# Reading a minibinder interface on electron transfer flavoprotein subunit beta

Target, electron transfer flavoprotein subunit beta: MRILVGIKRVVDFAVKIRVKADKTGVELKNVRMSLNPFCEIAVEEALRLREKKVAKEVVVVMVGPEKCKETIRTALAMGADRAIHVKTEMSTDQDLQPLAVAKVLSSMVEKEKPEIVLLGKQAIDSDFSQTGQILAGILGWPQATFASKITVSDDKSRATVSREVDGGGQTLDISLPAVITCDLRLNEPRYATLPNIMKAKRKKIEELSLDELGIDTKPRLNILEVVDPPTRKSGVKVESVSELVDKLRNEASVI

Starting binder, 88 residues: SPLEDLFREFAEYMAEKDPNVDIDEAMRKYYEAADKGPEELQRYMYNLHEKFLRKVFPEEGVSPEEIEILINIAYSQIRRVAEEEARQ

This is the structural model for those sequences.
């Protein structure tokens, strides 16, 4: 069994948090979190499934520019076996929308033949929750959302997924292969030790170009962007994009 | 503590790479810095990691670009463990 994990880059919110600590003279080393906390939970769950011998291999996939390599190396340092980096320049102020990301992930599913795709839960406007729903639709796979517990059957044909919602818990029984999105309560992610960081430099990162995948990444909301005020759509959409961009609100789900 | 365990593992790794590293001396300095407060401990840990890793990574053929990435990952893990420990 192979598990595919979709990951996203976290904006360096450590700089904002460390301003008070920088009074102590840690002036040269701005500590950054390079992996979205929800994505850390997804990677951790995949690693636990491998440790239980449910899975043989954990592969992380990330779509983004060259600077995403730090985020990818972080997931490898946690223990992922290898990574696929789908390179594009669209990830900063570009609207790489959930449909486009889902199509990329679908292409990686066809390539890698995983039985489980794990995604982290994120904020509304580019979170993996929407991406996961679209991906499951493209593949014709069952999905389970906001997983707080995942148990795979002994024959690896099914998964039991629990989630905690207001008013009680829900439990789903789904066939594999499946798409599962992770809740914060699913696990406590491990940290990488220095030996693991050293070993991660040897793990394979397969680089693919988004353009070479032949995927239509055109925004489905082009009509809305044209209708917006000319030149000043930035005033409204920039605030929305700013919630996605690295300078708003320290949201870990923003790329 | 988790932060102490993380540092001990680093000290053991340093000793594997450099026979002149004294693990007991490194741990003593860790506790001395910890007694002065979390800021001094953080300063000690970061400076020691940077000095060691900037020596070792080139010797292992790590490119300058990869060196900066790997050092940033090491710092991120130290901070994460320290923040989780402080929440307890």
């Amino acid at each position: 069994m192979r598990i595919l994990v979709g990951i996203k880059r976290v904006v360096d919110f450590a700089v904002k948090i460390r301003v008070k600590a920088d009074k102590t003279g840690v002036e040269l080393k701005n500590v950054r979190m390079s992996l979205n906390p929800f994505c850390e939970i997804a990677v951790e769950e995949a690693l636990r499934l491998r440790e239980k011998k449910v899975a043989k291999e954990v592969v992380v996939v990330m779509v983004g520019p060259e600077k995403c390599k730090e985020t990818i190396r972080t997931a490898l340092a946690m223990g992922a076996d290898r990574a696929i980096h789908v390179k594009t320049e669209m990830s900063t102020d570009q609207d790489l929308q959930p449909l486009a990301v889902a199509k990329v992930l679908s292409s990686m599913v066809e390539k890698e033949k995983p039985e489980i795709v794990l995604l982290g839960k994120q904020a509304i406007d580019s979170d993996f929750s929407q991406t996961g729903q679209i991906l499951a639709g493209i593949l014709g796979w069952p999905q389970a959302t906001f997983a707080s517990k995942i148990t795979v059957s002994d024959d690896k044909s099914r998964a039991t997924v629990s989630r905690e919602v207001d008013g009680g818990g829900q439990t789903l029984d789904i066939s594999l292969p499946a798409v599962i999105t992770c809740d914060l309560r699913l696990n406590e992610p491990r940290y990488a030790t220095l030996p693991n960081i050293m070993k991660a430099k040897r793990k394979k990162i397969e680089e693919l170009s988004l353009d070479e995948l032949g995927i239509d990444t055109k925004p489905r909301l082009n009509i809305l962007e044209v209708v917006d005020p000319p030149t000043r759509k930035s005033g409204v959409k920039v605030e929305s994009v700013s919630e996605l961009v690295d300078k708003l609100r320290n949201e870990a789900s923003v790329i | 503590s988790p932060l102490e365990d993380l540092f001990r593992e680093f000290a053991e790794y340093m000793a594997e790479k450099d026979p002149n590293v004294d693990i007991d001396e490194a741990m003593r300095k860790y506790y001395e810095a910890a007694d002065k407060g979390p800021e001094e401990l953080q300063r000690y840990m970061y400076n020691l990691h940077e000095k060691f890793l900037r020596k070792v990574f080139p010797e292992e053929g790590v490119s300058p670009e990869e060196i900066e990435i790997l050092i940033n990952i090491a710092y991120s893990q130290i901070r994460r463990v320290a923040e989780e420990e402080a929440r307890q």

The site centers on a target loop carrying Y191, A192 and T193 and the helix after it, where the nonpolar L194, P195, I197 and M198 lead on to K201 and R202. Charged target residues lie nearby, including E40, K69, E70 and R73. The binder meets this surface with helices 1, 3 and 4.

Every structure and binding effect here is computed rather than measured, however plausible it looks. Each mutant is built on and compared with the baseline, the best design so far, and only an improvement replaces it.

## E50L + E66D

What comes of leucine at binder position 50 and a shorter acid at 66?

Prediction: The mutant is expected to bind more weakly. Binder E50, on helix 3, has no consistent partner, while binder E66, on helix 4, forms a salt bridge with target R73. The mutant cannot be placed reliably on the target, so the cause stays open.

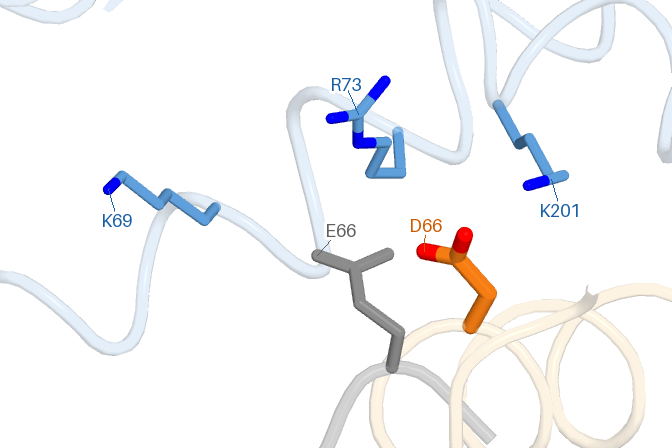
E66D beside target K69, R73 and K201, with the old side chain gray, the new one orange and target residues blue. Each close-up shows one of several predicted models, with close polar atoms joined by dashes; some don't hold up in repeat predictions, and the text doesn't count them.

## R43Y + N72D + V81I

How does the binder fare with tyrosine on helix 3, plus aspartate and isoleucine on helix 4?

Prediction: It is inferior by the score. In the baseline, binder R43 grazes target T24, binder N72 grazes target E70, and binder V81 rests on target Y191. An aspartate near E70 could be repelled, but the mutant gives no dependable structure to check this against.

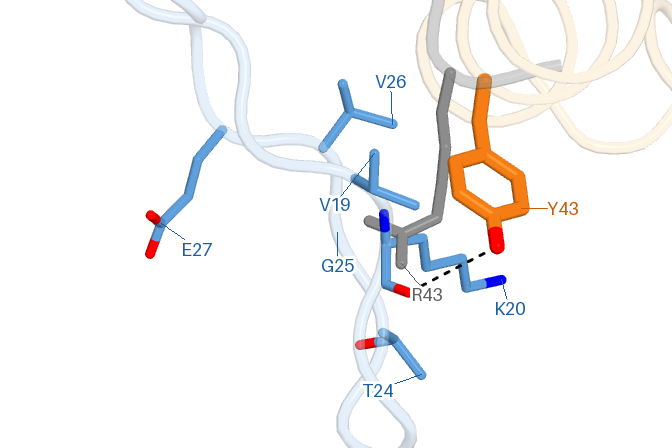
R43Y with target V19, K20, T24, G25, V26 and E27.

## L53Y

Does an aromatic ring suit position 53 on binder helix 3?

Prediction: This edit is predicted to diminish binding. Binder L53 lies against target L194, a match of two nonpolar side chains. Tyrosine may be too bulky or polar for that spot, though its placement is uncertain.

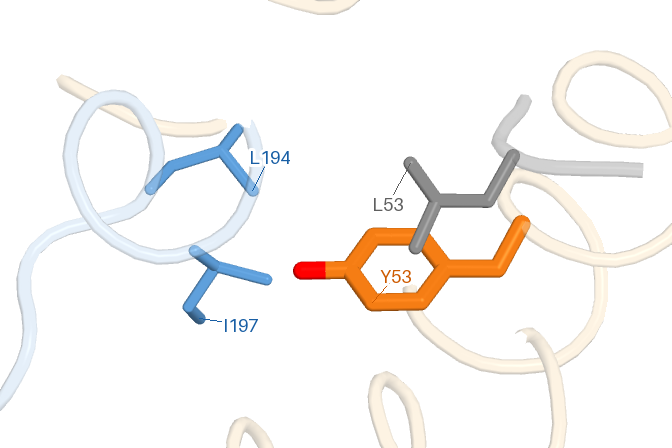
L53Y with target L194 and I197.

## F57L

What if leucine replaces the ring at position 57 on binder helix 3?

Prediction: The mutant is predicted to bind far more tightly and becomes the baseline. Binder F57 contacts target M198, whereas L57 reaches both M198 and K201. Binder F52 also gains contact with target L194. The smaller side chain, still nonpolar, may let helix 3 settle more snugly against the target helix.

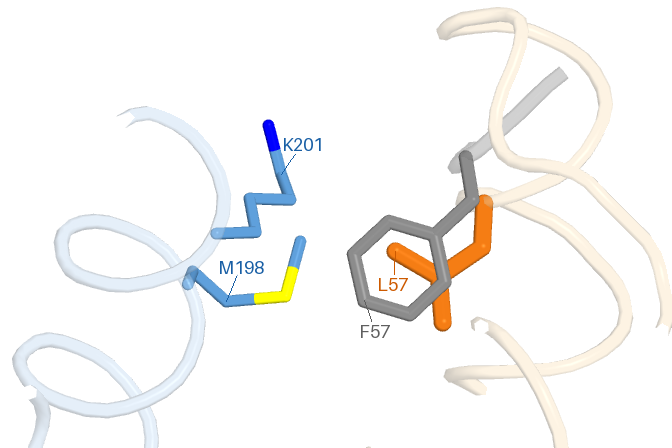
F57L with target M198 and K201.

## L53G + V56I + N72Q

What follows from glycine and isoleucine on binder helix 3, with a longer amide on helix 4?

Prediction: Computed binding is much weaker, and the docking arrangement is unclear. Binder V56 and N72 only brush target M198 and E70, respectively. Glycine removes the binder side chain that meets target L194 and tends to destabilize helices, making L53G a plausible but unproven cause.

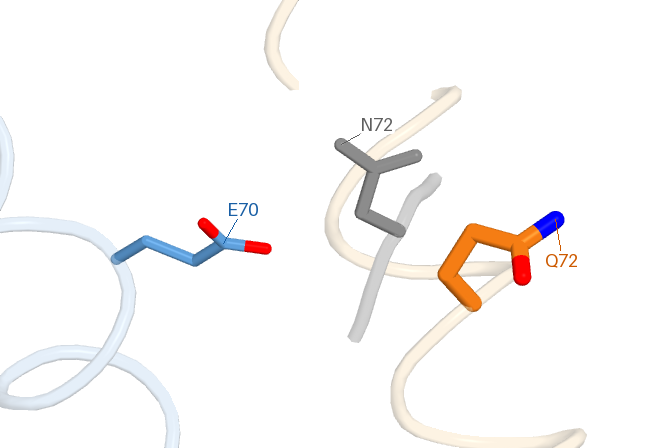
N72Q with target E70.

## L6Y + E66D

How does E66D fare when paired with tyrosine on binder helix 1?

Prediction: The pair is superior by the score, and both edits carry forward. In the current baseline, binder L6 touches target T193. Y6 spreads across target Y191, A192 and T193 and hydrogen bonds to the A192 backbone, a good use of a broad ring with a polar tip.

Binder E66 by now only skims target K69, while D66 forms a salt bridge with it. Either edit could supply the gain.

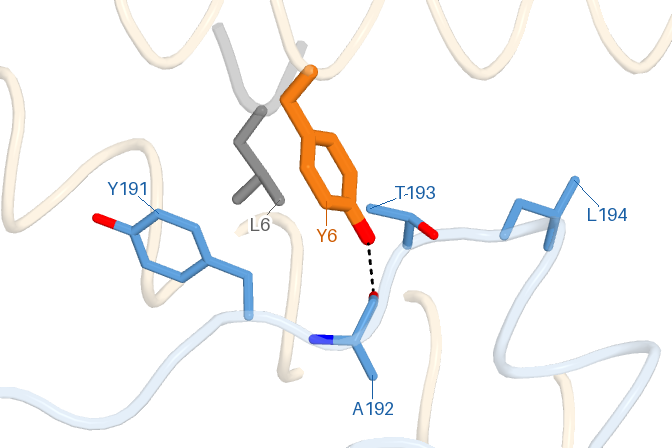
L6Y with target Y191, A192, T193 and L194.

## F10A + Y75I + R80K

What happens when the binder gives up two rings and trades arginine for lysine?

Prediction: Together the edits are predicted to boost binding, and all three join the baseline. On helix 1, A10 keeps the contact F10 makes with target L194. Binder M14 now reaches L194 too, perhaps because alanine leaves room. Binder L53 loses that same partner, and binder E9 leaves target P195.

On helix 4, K80 retains the salt bridge to target E40 and the packing against Y191, but lacks arginine's hydrogen bonds to the target backbone at P189 and R190. Binder position 75 has no lasting contact in either form. No single edit can claim the credit.

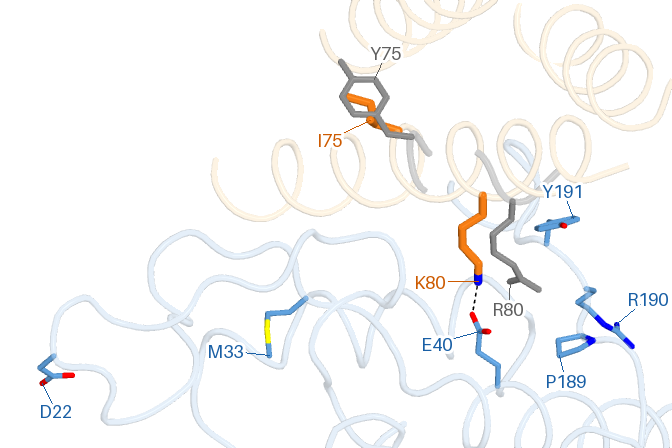
R80K and Y75I with target D22, M33, E40, P189, R190 and Y191.

## I73S + R79S

What do two serines do on binder helix 4?

Prediction: They are predicted to weaken binding. Binder I73 lies against target R73 and I197, while S73 instead hydrogen bonds to target T74. R79S removes a positive charge near target R32, which should ease repulsion.

The binder shifts, and its E84 gains a hydrogen bond to target Y191, but its D66 and L70 lose target K69 and I197, respectively. The new polar contacts apparently fail to cover those losses.

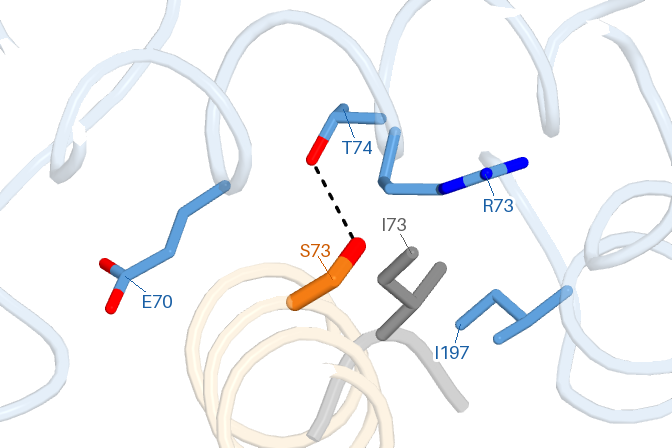
I73S with target E70, R73, T74 and I197.

## Y13V + I69Q + I73E

How about valine on binder helix 1 and two polar residues on helix 4?

Prediction: This mutant is far inferior by the score. Binder Y13 spans target L194, P195 and M198, but V13 misses M198. Binder I69 lies along target K69, E70 and R73, whereas Q69 only grazes the last two. Binder E73 hydrogen bonds to target T74 but puts a charge against the nonpolar I197.

Binder K17, F52 and L53 take over target M198 from L57, while binder D66 and N72 lose their polar links to target K69 and E70. Poorer nonpolar packing probably contributes.

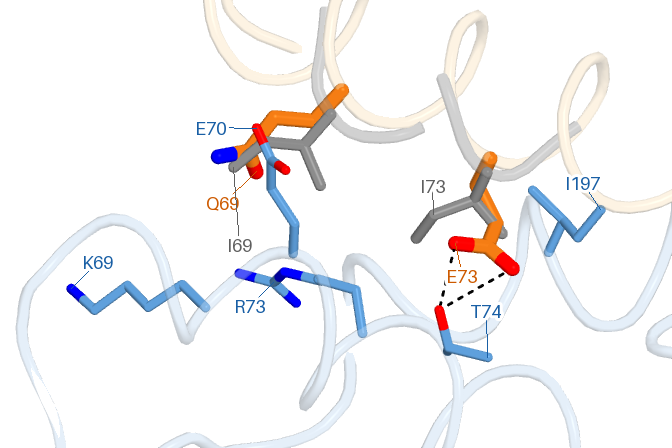
I73E and I69Q with target K69, E70, R73, T74 and I197.

## A10S

Does adding a hydroxyl at binder position 10 matter?

Prediction: Modelled binding is about the same, so alanine stays. Serine keeps the contact with target L194, and binder E60 gains a salt bridge to target R202 without evident benefit. Either small side chain seems to fit.

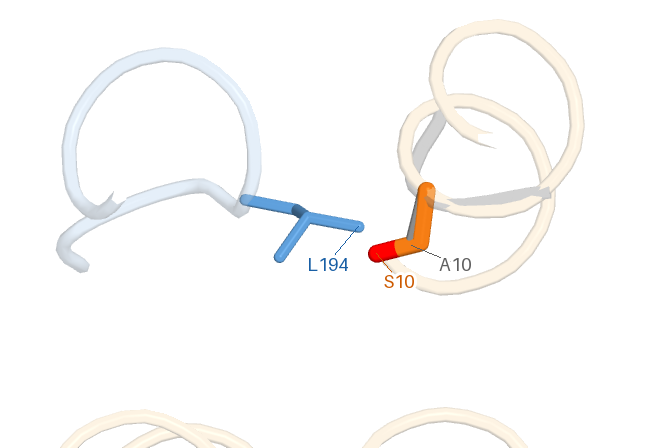
A10S with target L194.

## Y13L + V81D

What is the effect of leucine at binder position 13 and an acid at 81?

Prediction: The mutant is predicted to bind much more weakly. Binder L13 still touches target L194, P195 and M198, and binder D81 still meets target Y191. However, holding a charge against that ring, in place of valine, probably costs favorable contact with water. Binder Y6 and N72 also lose their hydrogen bonds to target A192 and E70.

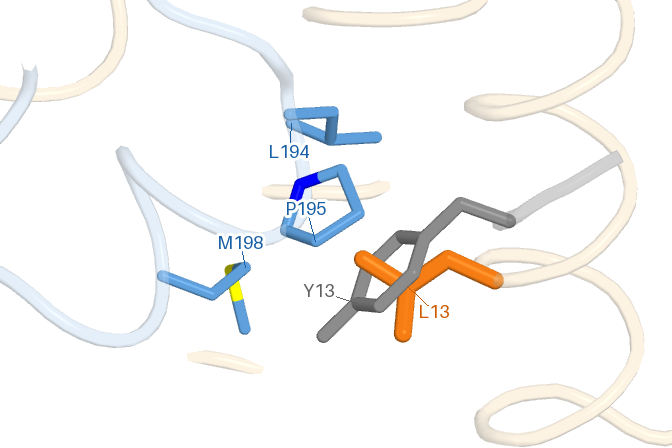
Y13L with target L194, P195 and M198.

## V81I

What does isoleucine at binder position 81 do on its own?

Prediction: The score is essentially unchanged, and valine stays. Both branched, nonpolar side chains rest on target Y191. This hints that V81I is not the problem in R43Y + N72D + V81I, although that mutant has a different baseline.

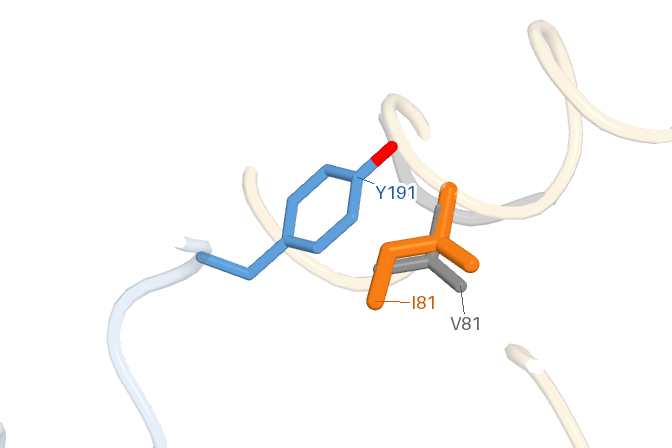
V81I with target Y191.

## A10Y + Y13L

What if the tyrosine at position 13 moves one turn along binder helix 1?

Prediction: Expected binding falls sharply. Binder Y10 touches target L194, but binder M14 and H49 lose it, as though crowded out. Binder L13 misses target M198, and binder Y6 leaves target T193. A new salt bridge from binder E83 to target R32 does not appear to compensate.

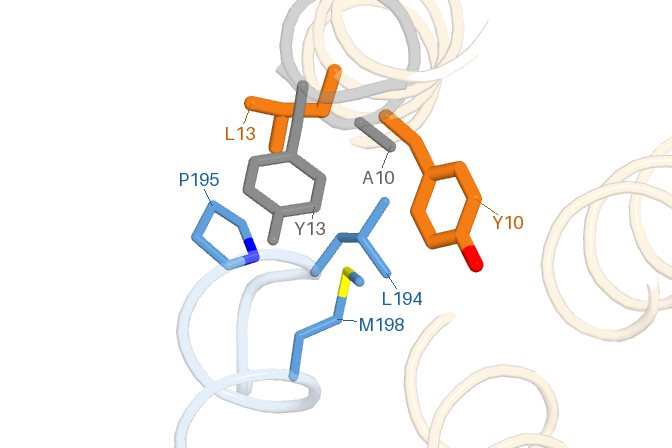
Y13L and A10Y with target L194, P195 and M198.

## A10M + Y13W + I73F

How do larger side chains fare at binder positions 10, 13 and 73?

Prediction: They are predicted to diminish binding greatly. Binder M10 reaches target T193 as well as L194, and W13 keeps the partners of Y13. Binder F73 keeps target I197 and trades target R73 for T74, A77 and A192.

The binder shifts, so that its L53 regains target L194, but its Y6 stops packing against target A192 and T193, and its E9 leaves T193. The added bulk may pry helix 1 away from the target loop.

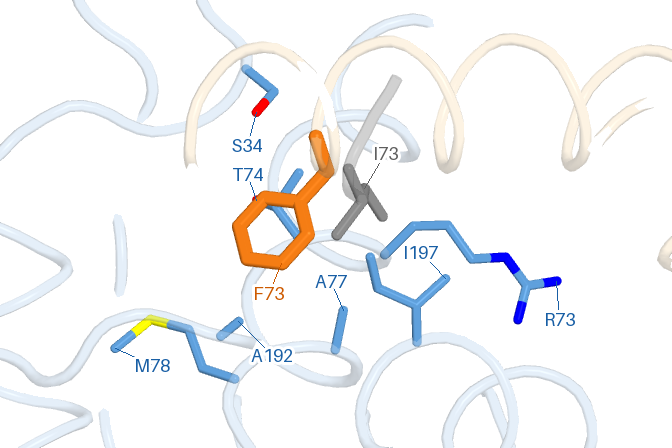
I73F with target R73, T74, A77, A192 and I197 among the residues drawn.

## The overall best: L6Y + F10A + F57L + E66D + Y75I + R80K

This design is predicted to bind far more tightly than the start, and its interface is modelled with confidence.

Final sequence: SPLEDYFREAAEYMAEKDPNVDIDEAMRKYYEAADKGPEELQRYMYNLHEKFLRKVLPEEGVSPEDIEILINIAISQIRKVAEEEARQ

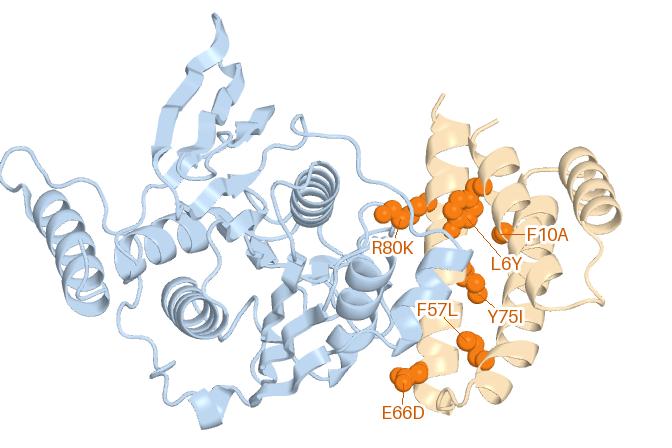
The whole final complex, with the target pale blue, the binder pale orange and side chains that differ from the start as orange spheres.

## What this target wants

The predictions favor well-fitted nonpolar packing around target L194, I197 and M198. Leucine at binder position 57 has the clearest support, since that edit is tested alone. The favored binder also has a small residue at 10, tyrosine at 13, leucine at 53 and isoleucines at 69 and 73, though much of this evidence comes from combined edits.

At the target loop, the best design uses binder Y6 and Q77 to hydrogen bond to the A192 backbone, and valine or isoleucine at binder position 81 suits target Y191. Binder D66, K80 and E60 supply opposite charges for target K69, E40 and K201, respectively, while binder N72 hydrogen bonds to target E70.

On the binder, the predictions argue against tyrosine at 53. They also disfavor combinations that put glycine at 53, bulk at 10, polar residues at 69 or 73, a ring at 73 or an acid at 81. Every mutant that replaces Y13 scores far worse, though each carries other edits too.